Interviewer: A loop valine, ringed by antibody side chains, marks the site on our target, uracil-DNA glycosylase.

The target sequence: MSNVCRWYDQTSGMKRAWDKGLLAKAWIDNYCLNGGKNCVRKRRFETEGYVSPDYVLPDGTVDEKLKEARDKGIF

The starting antibody Fv: VH: QVQLQESGPGLVKPSQTLSLTCSFSGFSLSSDNFLAGWIRQPSGKGLEWLAHILSTGRTFYNPSLKSRLTISKDTSKNQVSLKITSVTAADTAVYFCAHTGLSPSGLAYWGQGTLVTVSS VL: DIQMTQSTSSLSASVGDRVTITCRASQSVDGILNWYQQKPGKAVKLLIYYANRLQSGVPSRFSGSGSGTDYTLTISSLQQEDFATYFCQQFDRLRLTFGQGTKLEIK

Designer: That valine is target V51, with numbering sequential along each chain. Every structure and binding change here is a computer prediction, and none is measured. Each variant is compared with the baseline, the best design so far.

Interviewer: Light D30 touches target P53 and hydrogen-bonds to Y55. Light R53 bonds to target T11 and D54, close to the similarly charged R16 and R70. Would light D30Y+R53Y bind less well?

Designer: Yes, it is predicted to bind less well. No reliable pose emerges, so contacts cannot explain why.

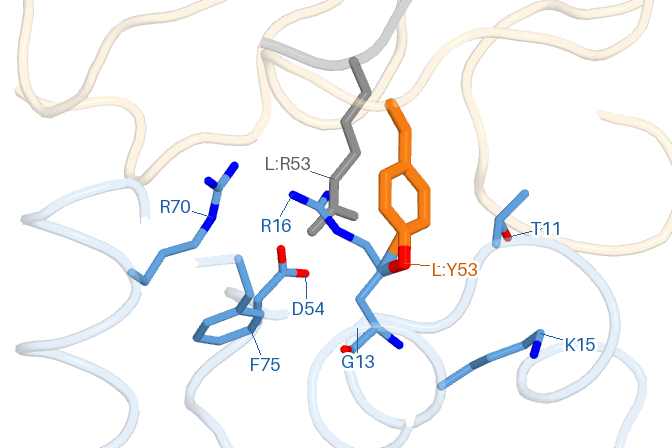
Light R53Y near target R16, D54 and R70, with the old side chain gray, the new one orange and target residues blue. In every panel, a dashed line is a polar contact in that particular model; the text follows the consensus of the predictions, so the two can differ.

Interviewer: Heavy R58 bonds to the target T47 backbone, while light Y50 contacts target V51 and R70. Does heavy R58Q + light Y50S leave affinity intact?

Designer: Yes, predicted affinity is about the same, and the baseline stays. Glutamine only grazes T47, but serine keeps the backbone hydrogen bond to R70. A new bond from light Y49 to target R16 may offset the losses.

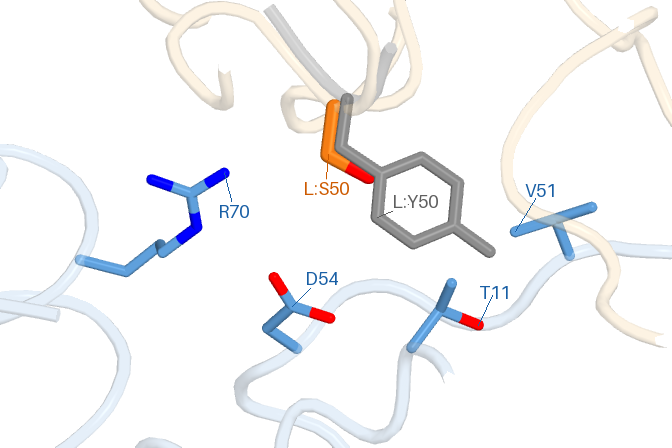
Light Y50S near target V51 and R70.

Interviewer: Light R93 rests against target Y50, and light R53 against target R16. Will light R53K+R93Y engage the target more strongly?

Designer: No, less strongly, by prediction. Lysine preserves the charge at 53 and tyrosine removes it at 93, but without a dependable structure the cause is unclear.

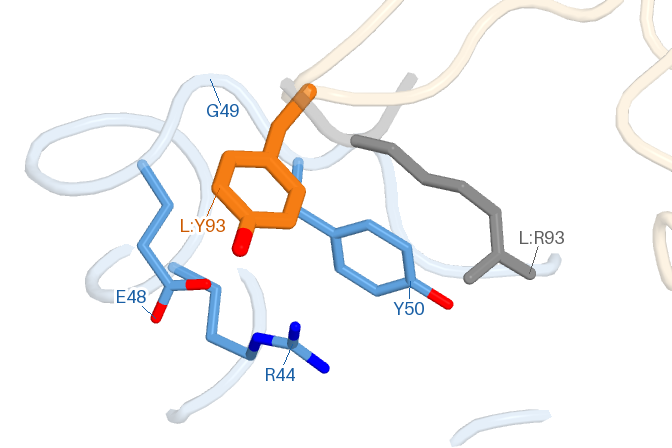
Light R93Y near target R44, E48 and Y50.

Interviewer: Light G31 has no steady contact, and light R53 forms a salt bridge with target D54. Is light G31Y+R53Y a stronger binder or a weaker one?

Designer: A stronger one in the model, and it becomes the baseline. Light Y31 packs against target Y55, R70 and D71, hydrogen-bonding to D71. Light Y53 lies against target R16 and bonds to D54. Filling empty space and easing charge repulsion may both help.

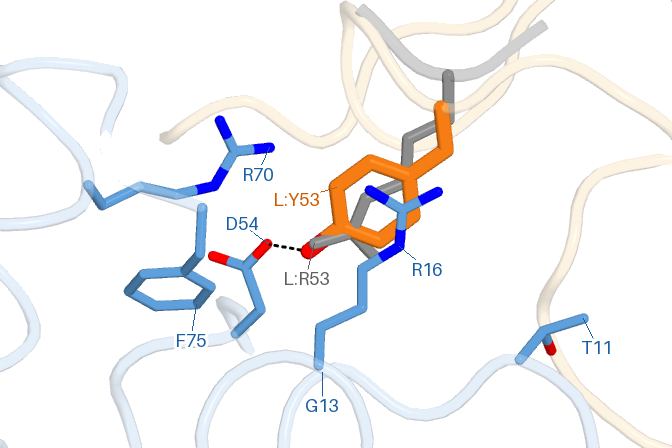
Light R53Y near target R16, D54 and F75.

Interviewer: Heavy N33 touches target W7 and E46, and light R93 meets target Y50 near R44. Would heavy N33Y + light R93Y bind less well?

Designer: Yes, modelled binding weakens. Light Y93 keeps target Y50, but heavy Y33 trades target W7 for K42, and heavy P104 loses target V51. The larger ring at 33 may disturb the fit.

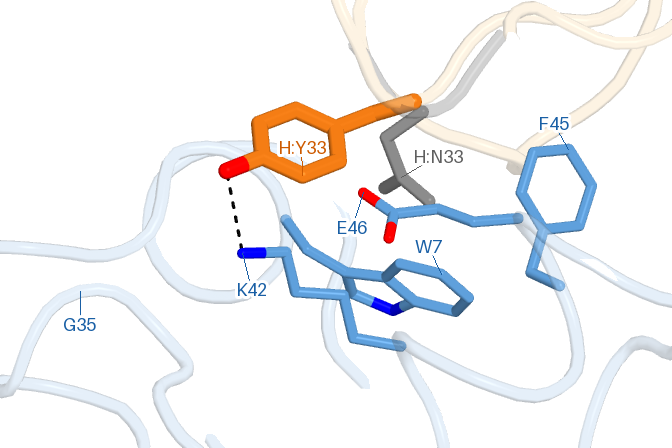
Heavy N33Y near target W7, K42 and E46.

Interviewer: Light I32 sits against target V51, and light Y53 contacts target R16 and D54. Does affinity survive light I32L+Y53N?

Designer: No, predicted affinity drops sharply, with no trustworthy pose. Altered branching beside the valine or losing the ring against the arginine could be responsible.

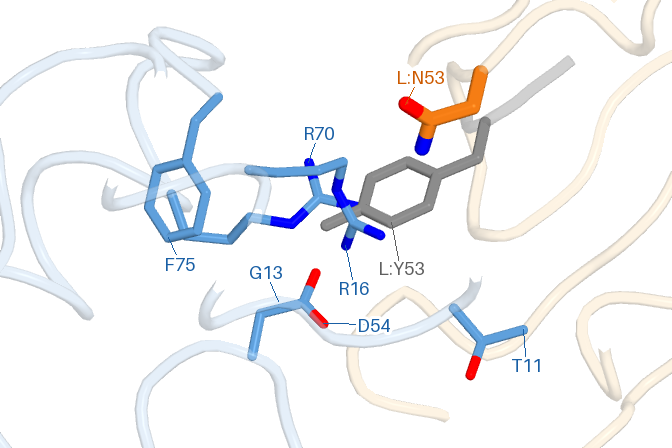
Light Y53N near target R16, D54 and R70.

Interviewer: Light Y31 contacts target Y55, R70 and D71, while light F91 touches target V51. Will light Y31D+F91I strengthen binding?

Designer: No, computed binding is far weaker. The pose is uncertain, but aspartate might repel target D71, and isoleucine might cover the valine poorly.

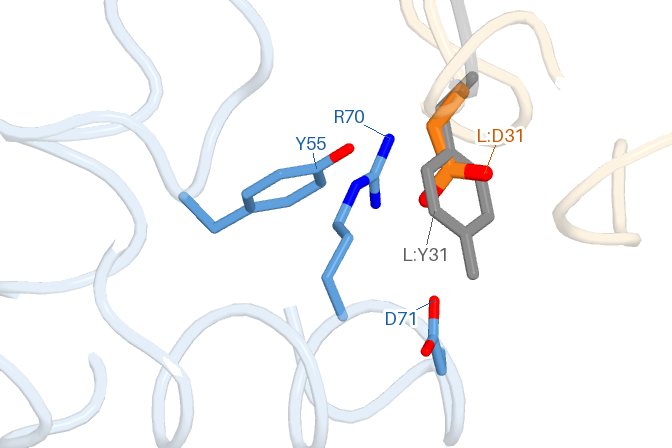
Light Y31D near target Y55, R70 and D71.

Interviewer: Light I32W+Y53N again changes the residues against target V51 and R16. Which describes it better, stronger or weaker?

Designer: Much weaker, the model predicts, and it cannot place the antibody reliably. Tryptophan may crowd the valine, though both variants at light 32 share Y53N, which could account for both losses.

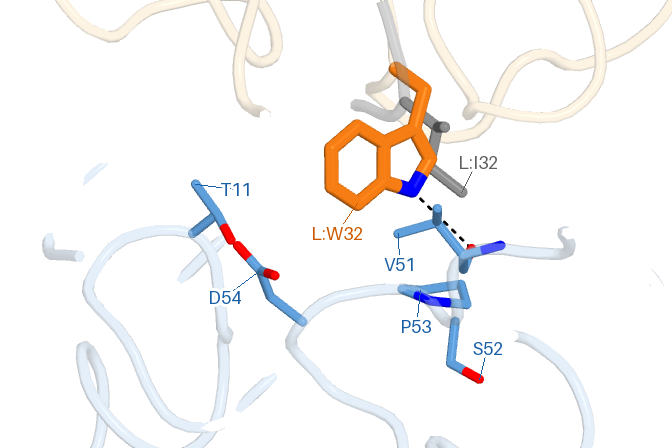
Light I32W near target V51, S52 and P53.

Interviewer: Heavy N33 meets target W7 and E46, and light D30 meets target P53 and Y55. Would heavy N33Q + light D30N bind less well?

Designer: No, about as well in the prediction, so the baseline stands. Glutamine touches target K42 and E46. Asparagine keeps the hydrogen bond to target Y55, suggesting that this bond needs no negative charge.

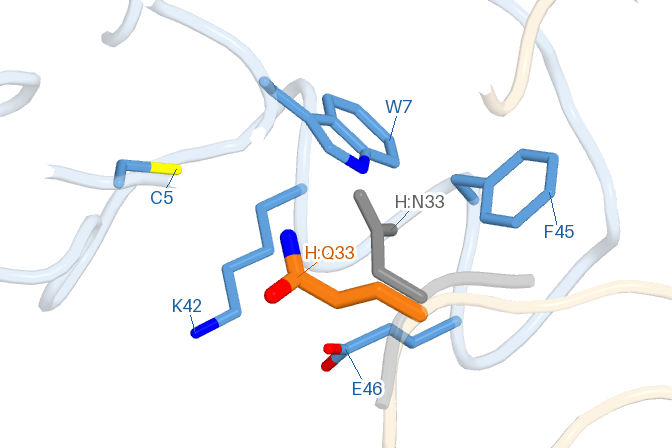
Heavy N33Q near target W7, K42 and E46.

Interviewer: Light D30 hydrogen-bonds to target Y55, and light N52 to target R70. Does light D30F+N52D preserve affinity?

Designer: No, expected affinity falls steeply. Phenylalanine cannot make that side-chain bond, although aspartate near an arginine looks reasonable. There is no credible pose to explain the loss.

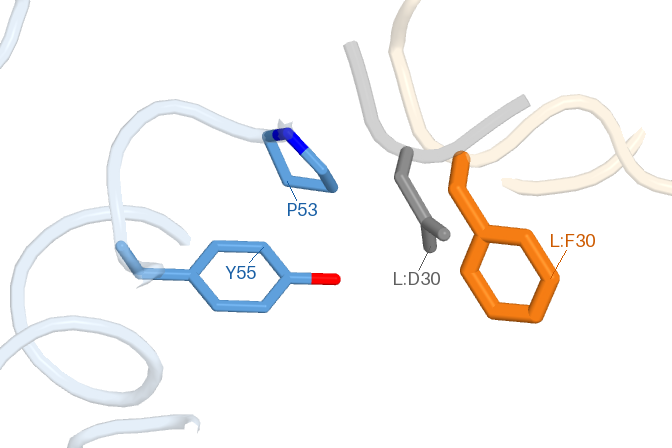
Light D30F near target P53 and Y55, with the variant laid onto the baseline's pose.

Interviewer: Heavy P104 nestles against target W7, F45 and V51, and light R93 against target Y50. Will heavy P104F + light R93E hold the target more tightly?

Designer: No, far less tightly by prediction, with the arrangement unresolved. Proline may shape its loop to fit that hydrophobic patch, and glutamate might be repelled by target E48.

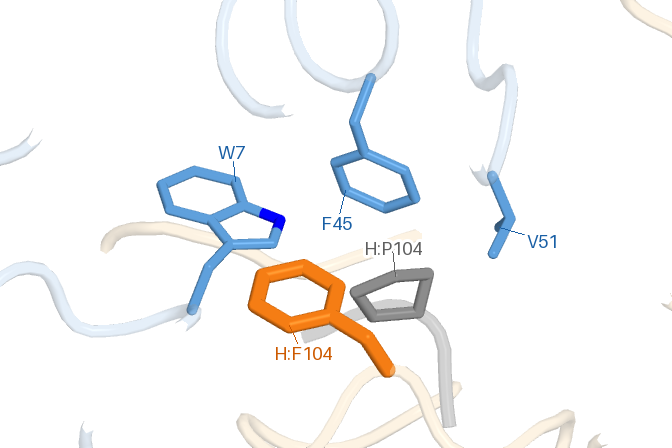
Heavy P104F near target W7, F45 and V51.

Interviewer: Heavy N33 contacts target W7 and E46, and light Y31 spans target Y55, R70 and D71. Is heavy N33G + light Y31G stronger or weaker?

Designer: Weaker, as modelled. Heavy G33 only brushes target R6, F45 and E46, and light G31 makes no lasting contact. New hydrogen bonds elsewhere apparently cannot make up for the lost packing and bonds.

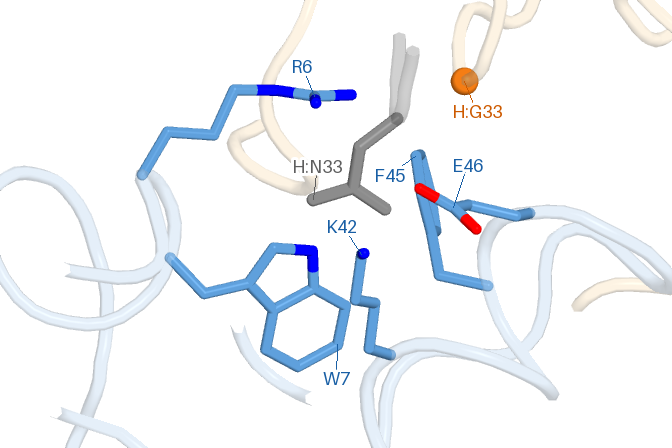
Heavy N33G near target R6, W7, F45 and E46.

Interviewer: Light D30 contacts target P53 and Y55, while light D92 hardly reaches target G49. Would light D30Y+D92L bind less well?

Designer: No, it is predicted to bind far better and becomes the baseline. The pose shifts. Light Y30 keeps only target P53, while light L92 packs against target Y50 and forms a backbone-to-backbone hydrogen bond with V51. Heavy N33 gains target R6, and heavy D32 no longer sits near the like charge of target E46. Leucine plausibly suits this aromatic surface better than aspartate, but neither replacement is tested alone.

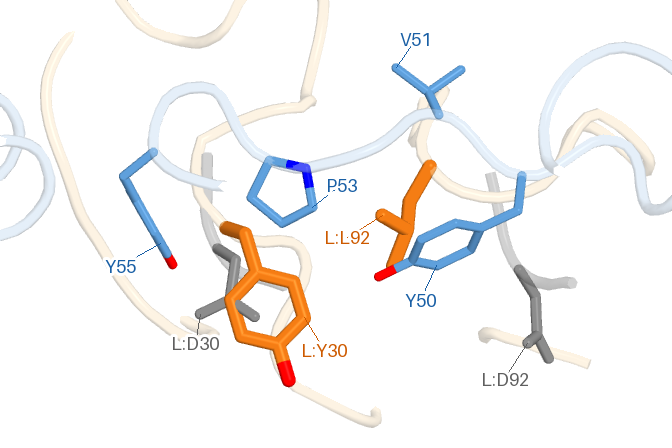
Light D30Y+D92L near target Y50, V51, P53 and Y55.

Interviewer: Heavy S105 touches target T11. Light Y50 now lies against target R16 and bonds through its backbone to R70. Does heavy S105R + light Y50F leave affinity intact?

Designer: No, computed affinity drops. Arginine still touches T11, and phenylalanine keeps the R70 bond while moving from R16 to V51. These contacts explain little, though extra positive charge may be unwelcome near the target's arginines.

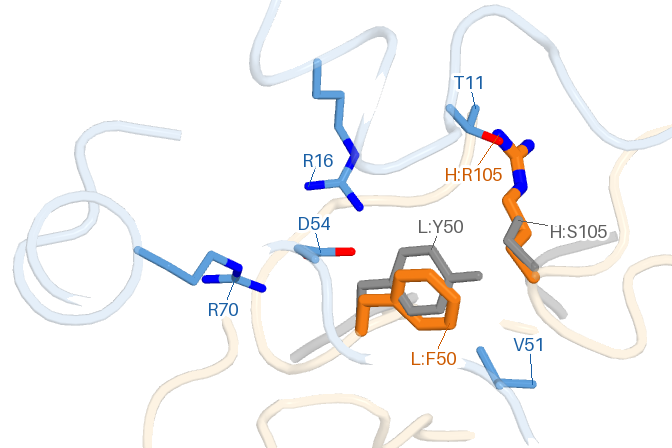
Heavy S105R + light Y50F near target T11, R16, V51 and R70.

Interviewer: Heavy S103 hydrogen-bonds to target D9, and light Y31 still meets target Y55, R70 and D71. Will heavy S103Q + light Y31Q engage more strongly?

Designer: No, far less strongly, the model suggests. Heavy Q103 touches target T11 instead of D9, and light Q31 retains only target R70. Losing the bonds to the aspartates, along with the ring's packing, probably contributes.

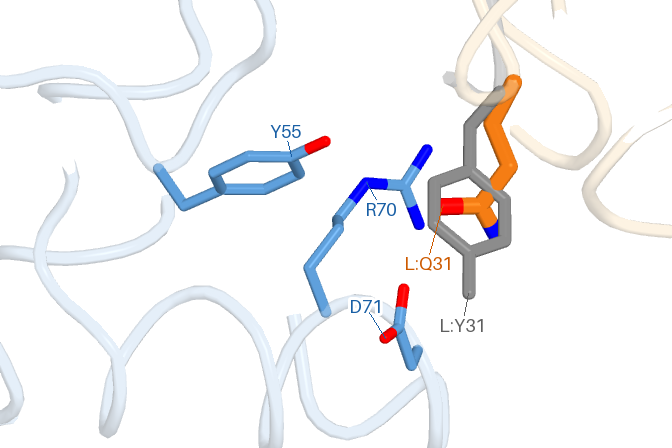
Light Y31Q near target Y55, R70 and D71.

Interviewer: Which design comes out best overall?

Designer: Light D30Y+G31Y+R53Y+D92L, with the heavy chain unchanged, is predicted to bind far better than the start.

Its sequence: VH: QVQLQESGPGLVKPSQTLSLTCSFSGFSLSSDNFLAGWIRQPSGKGLEWLAHILSTGRTFYNPSLKSRLTISKDTSKNQVSLKITSVTAADTAVYFCAHTGLSPSGLAYWGQGTLVTVSS VL: DIQMTQSTSSLSASVGDRVTITCRASQSVYYILNWYQQKPGKAVKLLIYYANYLQSGVPSRFSGSGSGTDYTLTISSLQQEDFATYFCQQFLRLRLTFGQGTKLEIK

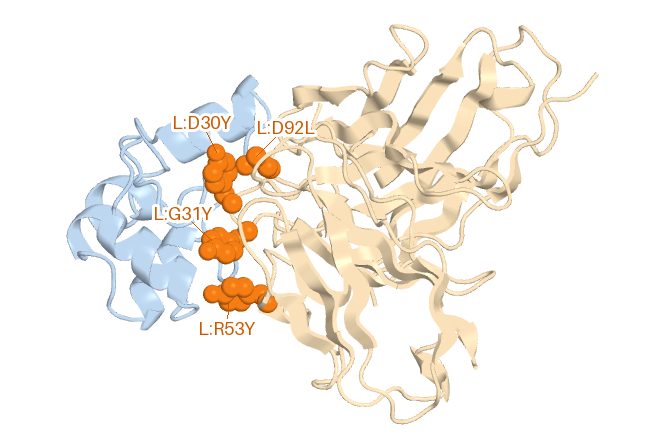
The whole final complex, with the target pale blue, the binder pale orange and side chains that differ from the start as orange spheres.

Interviewer: What does this target want from a binder?

Designer: The predictions favor tyrosines that both pack and hydrogen-bond at its charged surface: light Y31 against target Y55, R70 and D71, and light Y53 against target R16 and F75. Along the target loop from G49 to P53, they favor uncharged packing from light Y30, I32, L92 and L94, with backbone hydrogen bonds from the leucines. On the heavy chain, they favor compact residues: N33 and P104 at target W7, and S103 at target D9.

They disfavor variants that remove the ring at light 31 or 53, put aromatic bulk at heavy 33 or 104, replace light R93, or add acidic residues to the light-chain loops. Because the replacements come in pairs, each single-position preference remains an inference.